Scientist: The target is the YozE SAM-like domain-containing protein from Lysinibacillus.

Target sequence: MINWMSFYEFAITFRHDHIRKEHRGDYFHARNCDMMYHFANQMCRDKKFPSTCCHYLELKNYISDNYREDIVNGFELIWQKYKRAKELALDLAHKEALEHEELIKQ

Starting minibinder: MSPKLRRLMRKMMETVREAGISPVDLYPTMRFLVPFAYRRDPGLTPEDVEELLEAVEEVAEEALA

In silico complex, binder last:
């Protein structure tokens, strides 16, 4: 069984100030970072957020019902990054398997 | 940092570099990878995980400087 970091645990990282600072010089990137930052902060304050859920449609429905539309955009951006991070974790696992096989052949 | 942790850090850096992860996404992406790598290597301790997270933060900050 693959034990993924939950969407909640991943999304919390978008409250981090250094990510916002990274986009200051580019208006469109700064706007995306602001949307993600505001979603992460609202999610963190929401005691009823389904923090163990990792299903897109279930999360999307909850957020659309409970958050303003401009905050929902921040969720969508973070969700795309969450999917990408899971793909990279599988790539890392593949690299580890290849290195292990090389050690065994020695 | 121990040789094992350096090797793991290098593998994570290679993975994100090959994927073309931009500097602005480096911190959240690598932070995701740390617990995944930790759970697949039974020799790592919670202290090792903290050391990796500190190193990830430093790398992300340097990439943005």
């Amino acid at each position: 069984m693959i034990n993924w970091m939950s969407f909640y645990e991943f999304a919390i990282t978008f409250r981090h100030d250094h990510i916002r600072k990274e986009h200051r010089g580019d208006y469109f990137h700064a706007r995306n970072c602001d949307m993600m930052y505001h979603f992460a902060n609202q999610m963190c304050r929401d005691k009823k957020f389904p923090s163990t859920c990792c299903h897109y449609l279930e999360l999307k429905n909850y957020i659309s019902d409970n958050y303003r539309e401009d905050i929902v955009n921040g969720f969508e951006l973070i969700w795309q990054k969450y999917k990408r991070a899971k793909e990279l974790a599988l790539d890392l696992a593949h690299k580890e398997a290849l290195e292990h096989e090389e050690l065994i052949k020695q | 940092m121990s040789p094992k942790l350096r090797r793991l850090m290098r593998k994570m850096m290679e993975t994100v570099r090959e994927a073309g992860i931009s500097p602005v996404d480096l911190y959240p992406t690598m932070r995701f990878l740390v617990p995944f790598a930790y759970r697949r290597d039974p020799g790592l301790t919670p202290e090792d995980v903290e050391e990796l997270l500190e190193a990830v933060e430093e790398v992300a900050e340097e990439a943005l400087a």

All structures and effects on binding here are computed, not measured.

What does V16->M/L33->M do, in the binder's first and second helices?

Colleague: It ranks worse than the starting design, our baseline. Binder V16 only grazes target L88, while binder L33 rests against target L88 and A89. The longer methionines may fit poorly there, but the mutant has no reliable pose, and neither mutation can be blamed alone.

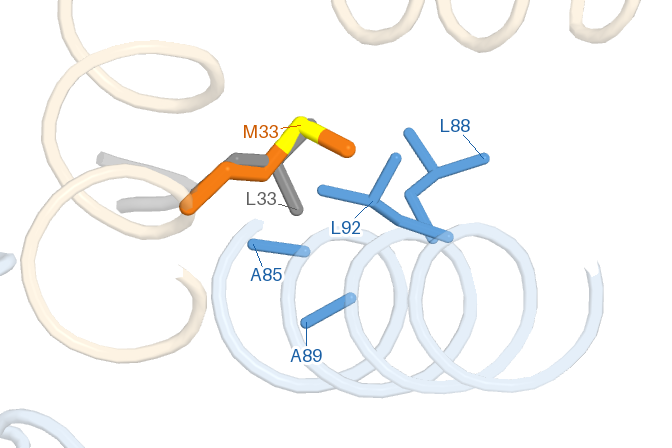
L33->M near target A85, L88, A89 and L92, with the old side chain gray, the new one orange and target residues blue. In every panel, a dashed line is a polar contact in that particular model; the discussion ignores those that don't recur across predictions.

Scientist: And F32->Q, in helix 2?

Colleague: Computed binding goes down sharply. Binder F32 nestles among target W4, M5, F10, Y82, A85, K86 and A89. The mutant's placement is uncertain, but a polar amide probably cannot replace a ring in this largely hydrophobic pocket.

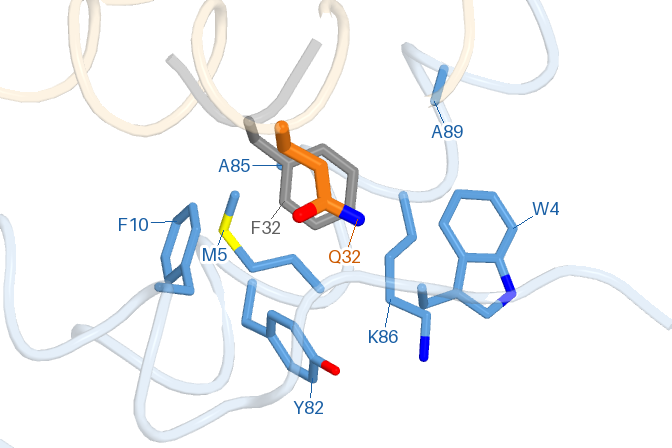
F32->Q among target W4, M5, F10 and Y82.

Scientist: What about F36->N/L64->F, in helices 2 and 3?

Colleague: That is a far poorer predicted binder, with no dependable pose. In the baseline, binder F36 covers target I2, W4 and A89, and binder L64 meets target E22. Losing the ring at 36 could matter, as could adding bulk at 64.

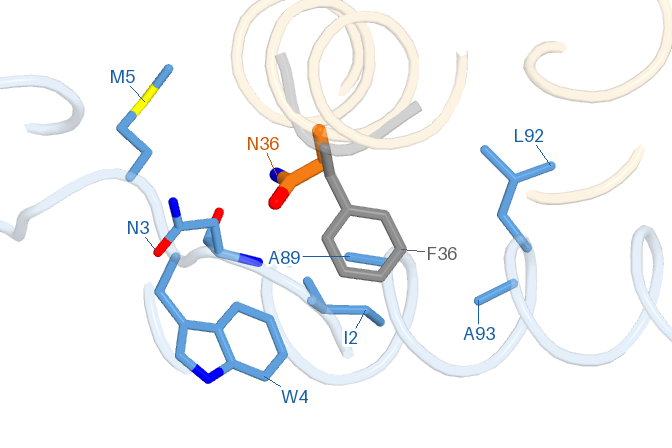
F36->N near target I2, W4 and A89.

Scientist: How does L33->V fare?

Colleague: It is expected to hurt greatly. Valine is still hydrophobic, but it is shorter and less suited to helices, so it may fail to reach target L88 and A89 as leucine does. No trustworthy pose confirms that.

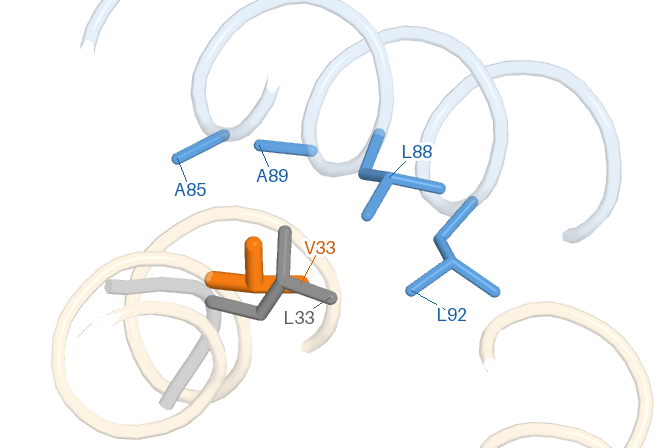
L33->V beside target L88 and A89.

Scientist: And A19->I, in helix 1?

Colleague: It ranks far worse. Binder A19 lies against target L88, and its backbone hydrogen-bonds to target R84. The new contacts are unclear, but such a close approach may leave no room for isoleucine.

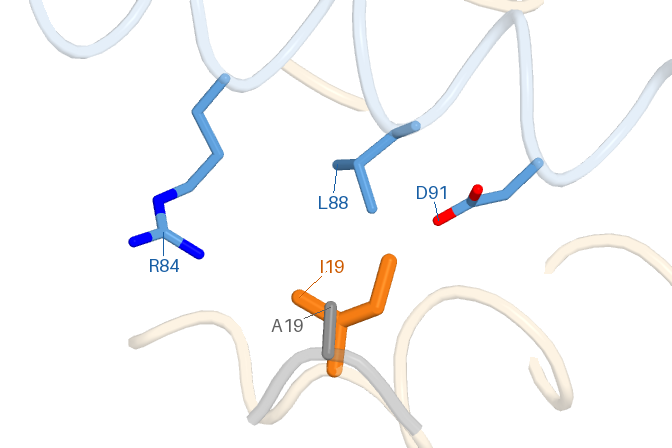
A19->I near target R84, L88 and D91.

Scientist: What happens with E14->D/T15->R, in the same helix?

Colleague: Computed binding goes down. Binder E14 brushes target K95, and binder T15 sits on target L88. A long, charged arginine may suit that leucine poorly, although the pose is unresolved and the two mutations come together.

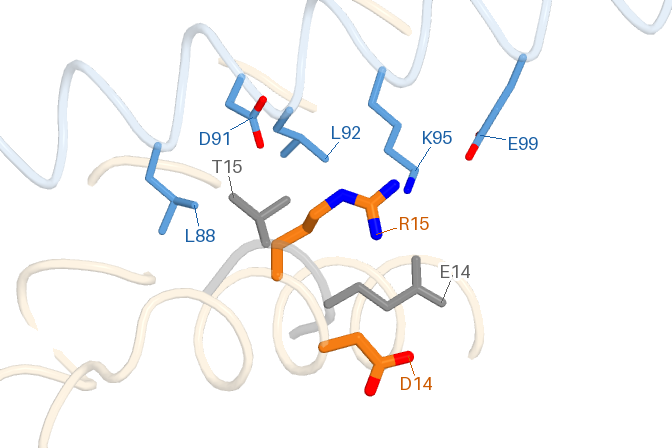
E14->D/T15->R near target L88, L92 and K95.

Scientist: What does F32->E do?

Colleague: It is expected to reduce affinity. Glutamate would bring a charge into the pocket around target W4, F10 and Y82. As with glutamine, losing the ring is the likely cost. Without a reliable pose for either, contacts cannot explain why glutamine fares worse.

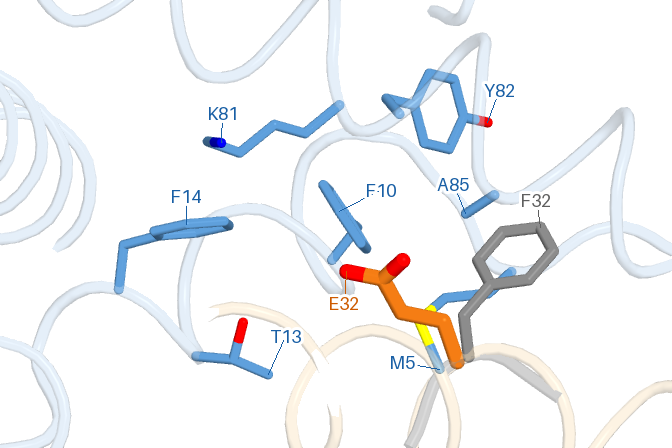
F32->E, laid onto the earlier design's pose, near target M5, F10, F14 and Y82.

Scientist: And M12->Q, in helix 1?

Colleague: Predicted binding falls steeply, and the binder has no settled placement. Its M12 only skims target L92, so contacts hardly explain a loss this large. Perhaps the position needs to be nonpolar, for the interface or for the binder's own fold.

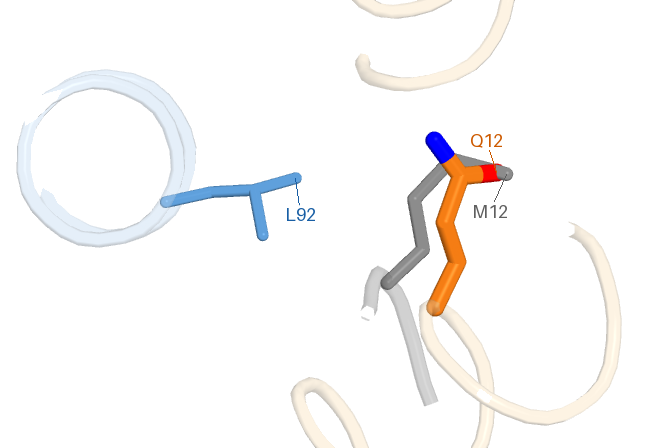
M12->Q beside target L92.

Scientist: How about I21->Y, in the loop after helix 1?

Colleague: This mutant ranks far worse. Binder I21 tucks against target R84 and L88. Tyrosine might be too bulky for that spot, though where it would lie is uncertain.

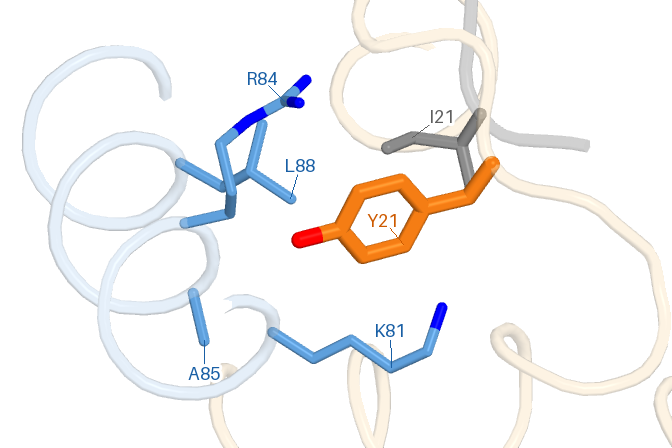
I21->Y near target K81, R84, A85 and L88.

Scientist: What about V16->A/P23->L, in helices 1 and 2?

Colleague: The pair is expected to hurt. Binder V16 has only a glancing contact with target L88, and binder P23 has no consistent partner on the target. The mutations may disturb how the helices sit, but there is no firm pose to judge from.

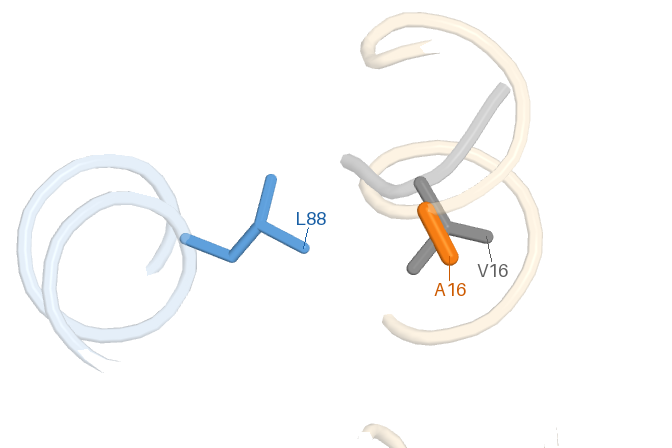
V16->A beside target L88.

Scientist: And R7->K/T15->R, both in helix 1?

Colleague: It is a poorer predicted binder, with an uncertain pose. Binder R7 scarcely reaches target E99, and lysine keeps its charge. Both mutants with arginine at 15 rank worse, which suggests a mismatch with target L88, though neither isolates it.

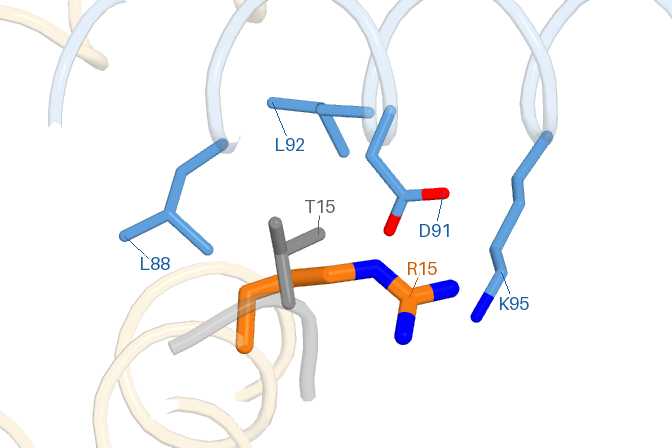
T15->R near target L88, D91, L92 and K95.

Scientist: What does V24->Y do, in helix 2?

Colleague: It ranks better and becomes the baseline. Valine makes only faint contact with target I19 and H23, whereas tyrosine lies against target H23 and H29. The larger aromatic side chain plausibly spans a gap to reach those histidine rings.

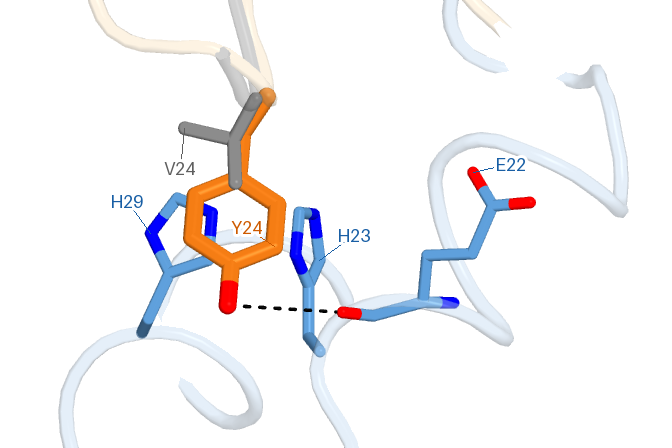
V24->Y near target E22, H23 and H29.

Scientist: On that baseline, how does K11->L/M12->I fare in helix 1?

Colleague: Computed binding goes up, and both mutations carry forward. Binder position 11 gives up its salt bridge to target E99 but still leans on target E96. Binder I12 now presses against target L92, which methionine only skims. Elsewhere, binder R10 and E14 gain salt bridges to target E99 and K95 respectively, and binder L33 also reaches target L92.

Closer hydrophobic packing, with neighbours taking over the charge pairing, may explain the gain. Neither mutation can be credited separately.

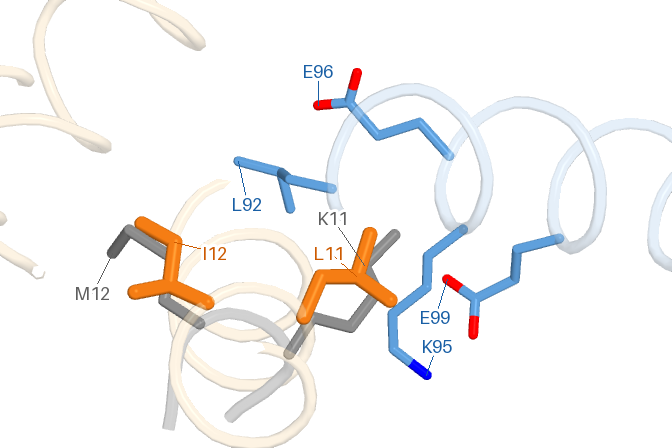
K11->L/M12->I near target L92, K95, E96 and E99.

Scientist: And P35->E, in helix 2?

Colleague: It is expected to enhance affinity, so it joins the baseline. Glutamate settles against target M5, which proline hardly reaches. Binder R39 also gains contact with that methionine and a hydrogen bond to the backbone of target W4, while binder F36 regains contact with target I2.

Proline lacks the backbone hydrogen that a helix uses for hydrogen bonding. Replacing it may let this stretch sit better, so the benefit need not come from glutamate's charge.

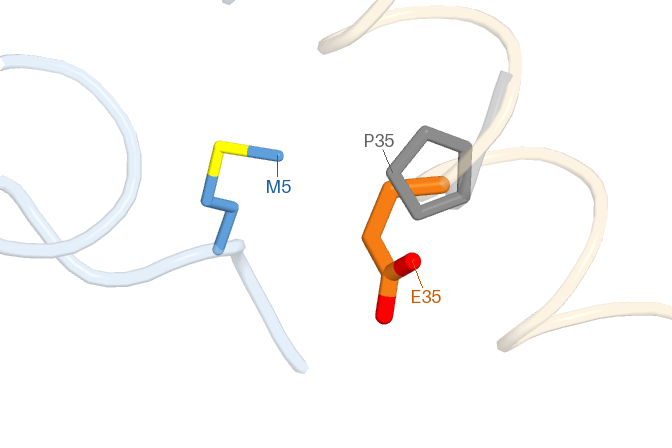
P35->E beside target M5.

Scientist: What about F36->L/E61->D, in helices 2 and 3?

Colleague: It ranks worse. Leucine keeps the phenylalanine's contacts with target W4 and A89 but loses I2 and A93. Binder position 61 merely trades faint contacts with target R20 and K21 for one with H18. Two hydrogen bonds also disappear, from binder R31 to the backbone of target E9 and from binder R39 to target N3. The smaller side chain at 36 seems the likelier cause, though it is not isolated.

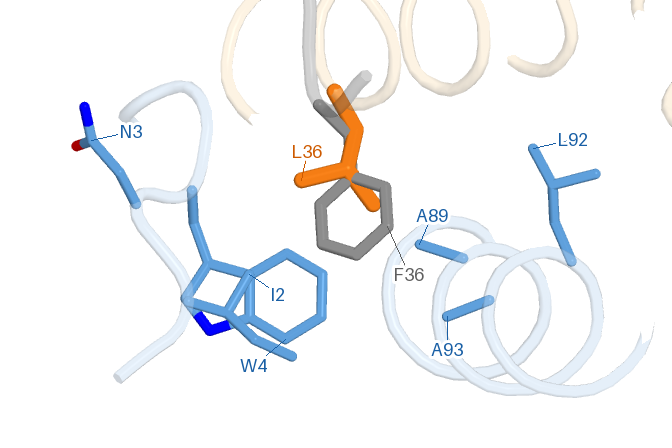
F36->L near target I2, W4, A89 and A93.

Scientist: How does E14->D do alone?

Colleague: Computed binding is about unchanged, and the baseline stays. The shorter aspartate loses the salt bridge to target K95 and only brushes it, so that bridge appears dispensable. This adds to the suspicion that arginine at 15 is the problem in the earlier pair, although the baseline differs.

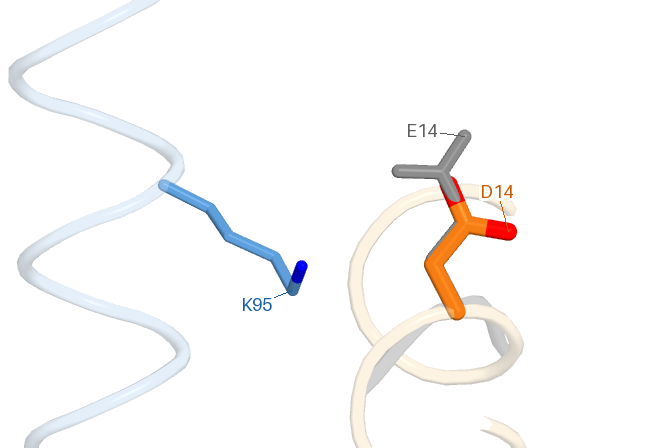
E14->D beside target K95.

Scientist: And Y24->S/L33->M, both in helix 2?

Colleague: It ranks about level with the baseline and is not kept. Serine loses tyrosine's hydrogen bond to target H23 and its packing against both histidines, leaving light touches on target I19, E22 and H29. Methionine holds target L88 and L92 but loses A89. Binder L8 gains contact with target L92, while binder E14 loses its bridge to target K95 and binder L64 leaves target K21.

The contacts do not readily explain the tie, and the two mutations may offset each other.

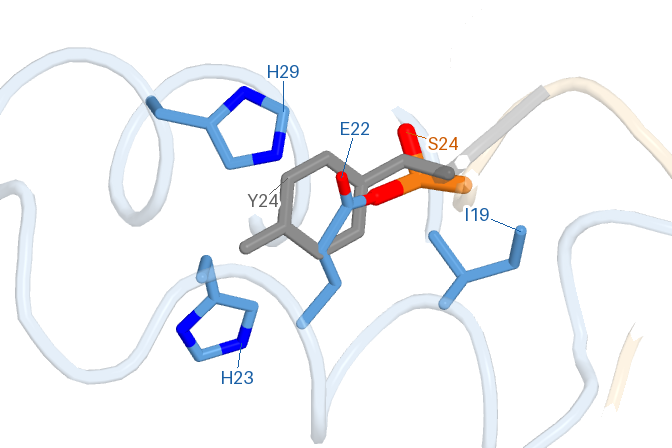
Y24->S near target I19, E22, H23 and H29.

Scientist: Which design ranks best overall?

Colleague: The one carrying K11->L/M12->I/V24->Y/P35->E. It is a far better predicted binder than the start, and its interface is modelled with confidence.

Its sequence: MSPKLRRLMRLIMETVREAGISPYDLYPTMRFLVEFAYRRDPGLTPEDVEELLEAVEEVAEEALA

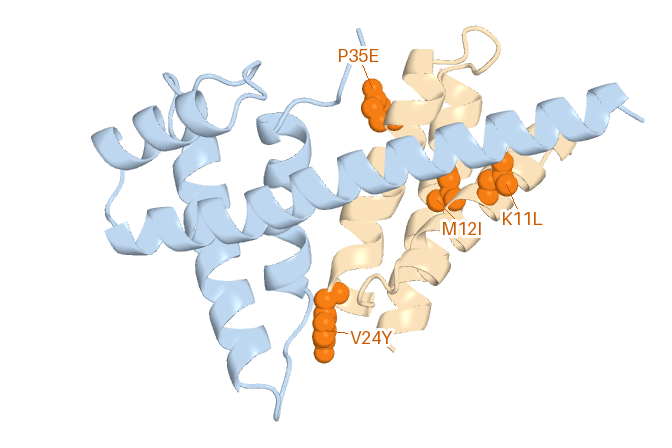
The whole final complex, with the target pale blue, the binder pale orange and side chains that differ from the start as orange spheres.

Scientist: So what does this target want from a binder?

Colleague: The predictions favor a hydrophobic core on helix 2. Binder F32 fills the pocket around target W4, M5, F10 and Y82, binder F36 covers target I2, W4, A89 and A93, and binder L33 spans target L88, A89 and L92. Methionine at 33 is tolerated in one combination but ranks worse in another.

Around that core, they favor leucine at binder position 11 together with isoleucine at 12, and glutamate over proline at 35. Tyrosine at 24 beats valine beside the target histidines, though the serine mutant suggests it is not essential. Charged binder residues pair with target K81, K95, E96 and E99, but at least the bridge from binder E14 seems expendable.

The predictions argue against polar replacements at binder positions 12 and 32, valine at 33, and extra bulk at 19 or 21, close to target R84 and L88. Less firmly, since the evidence comes from paired mutations, they also favor keeping binder V16, avoiding arginine at 15 and retaining the aromatic ring at 36.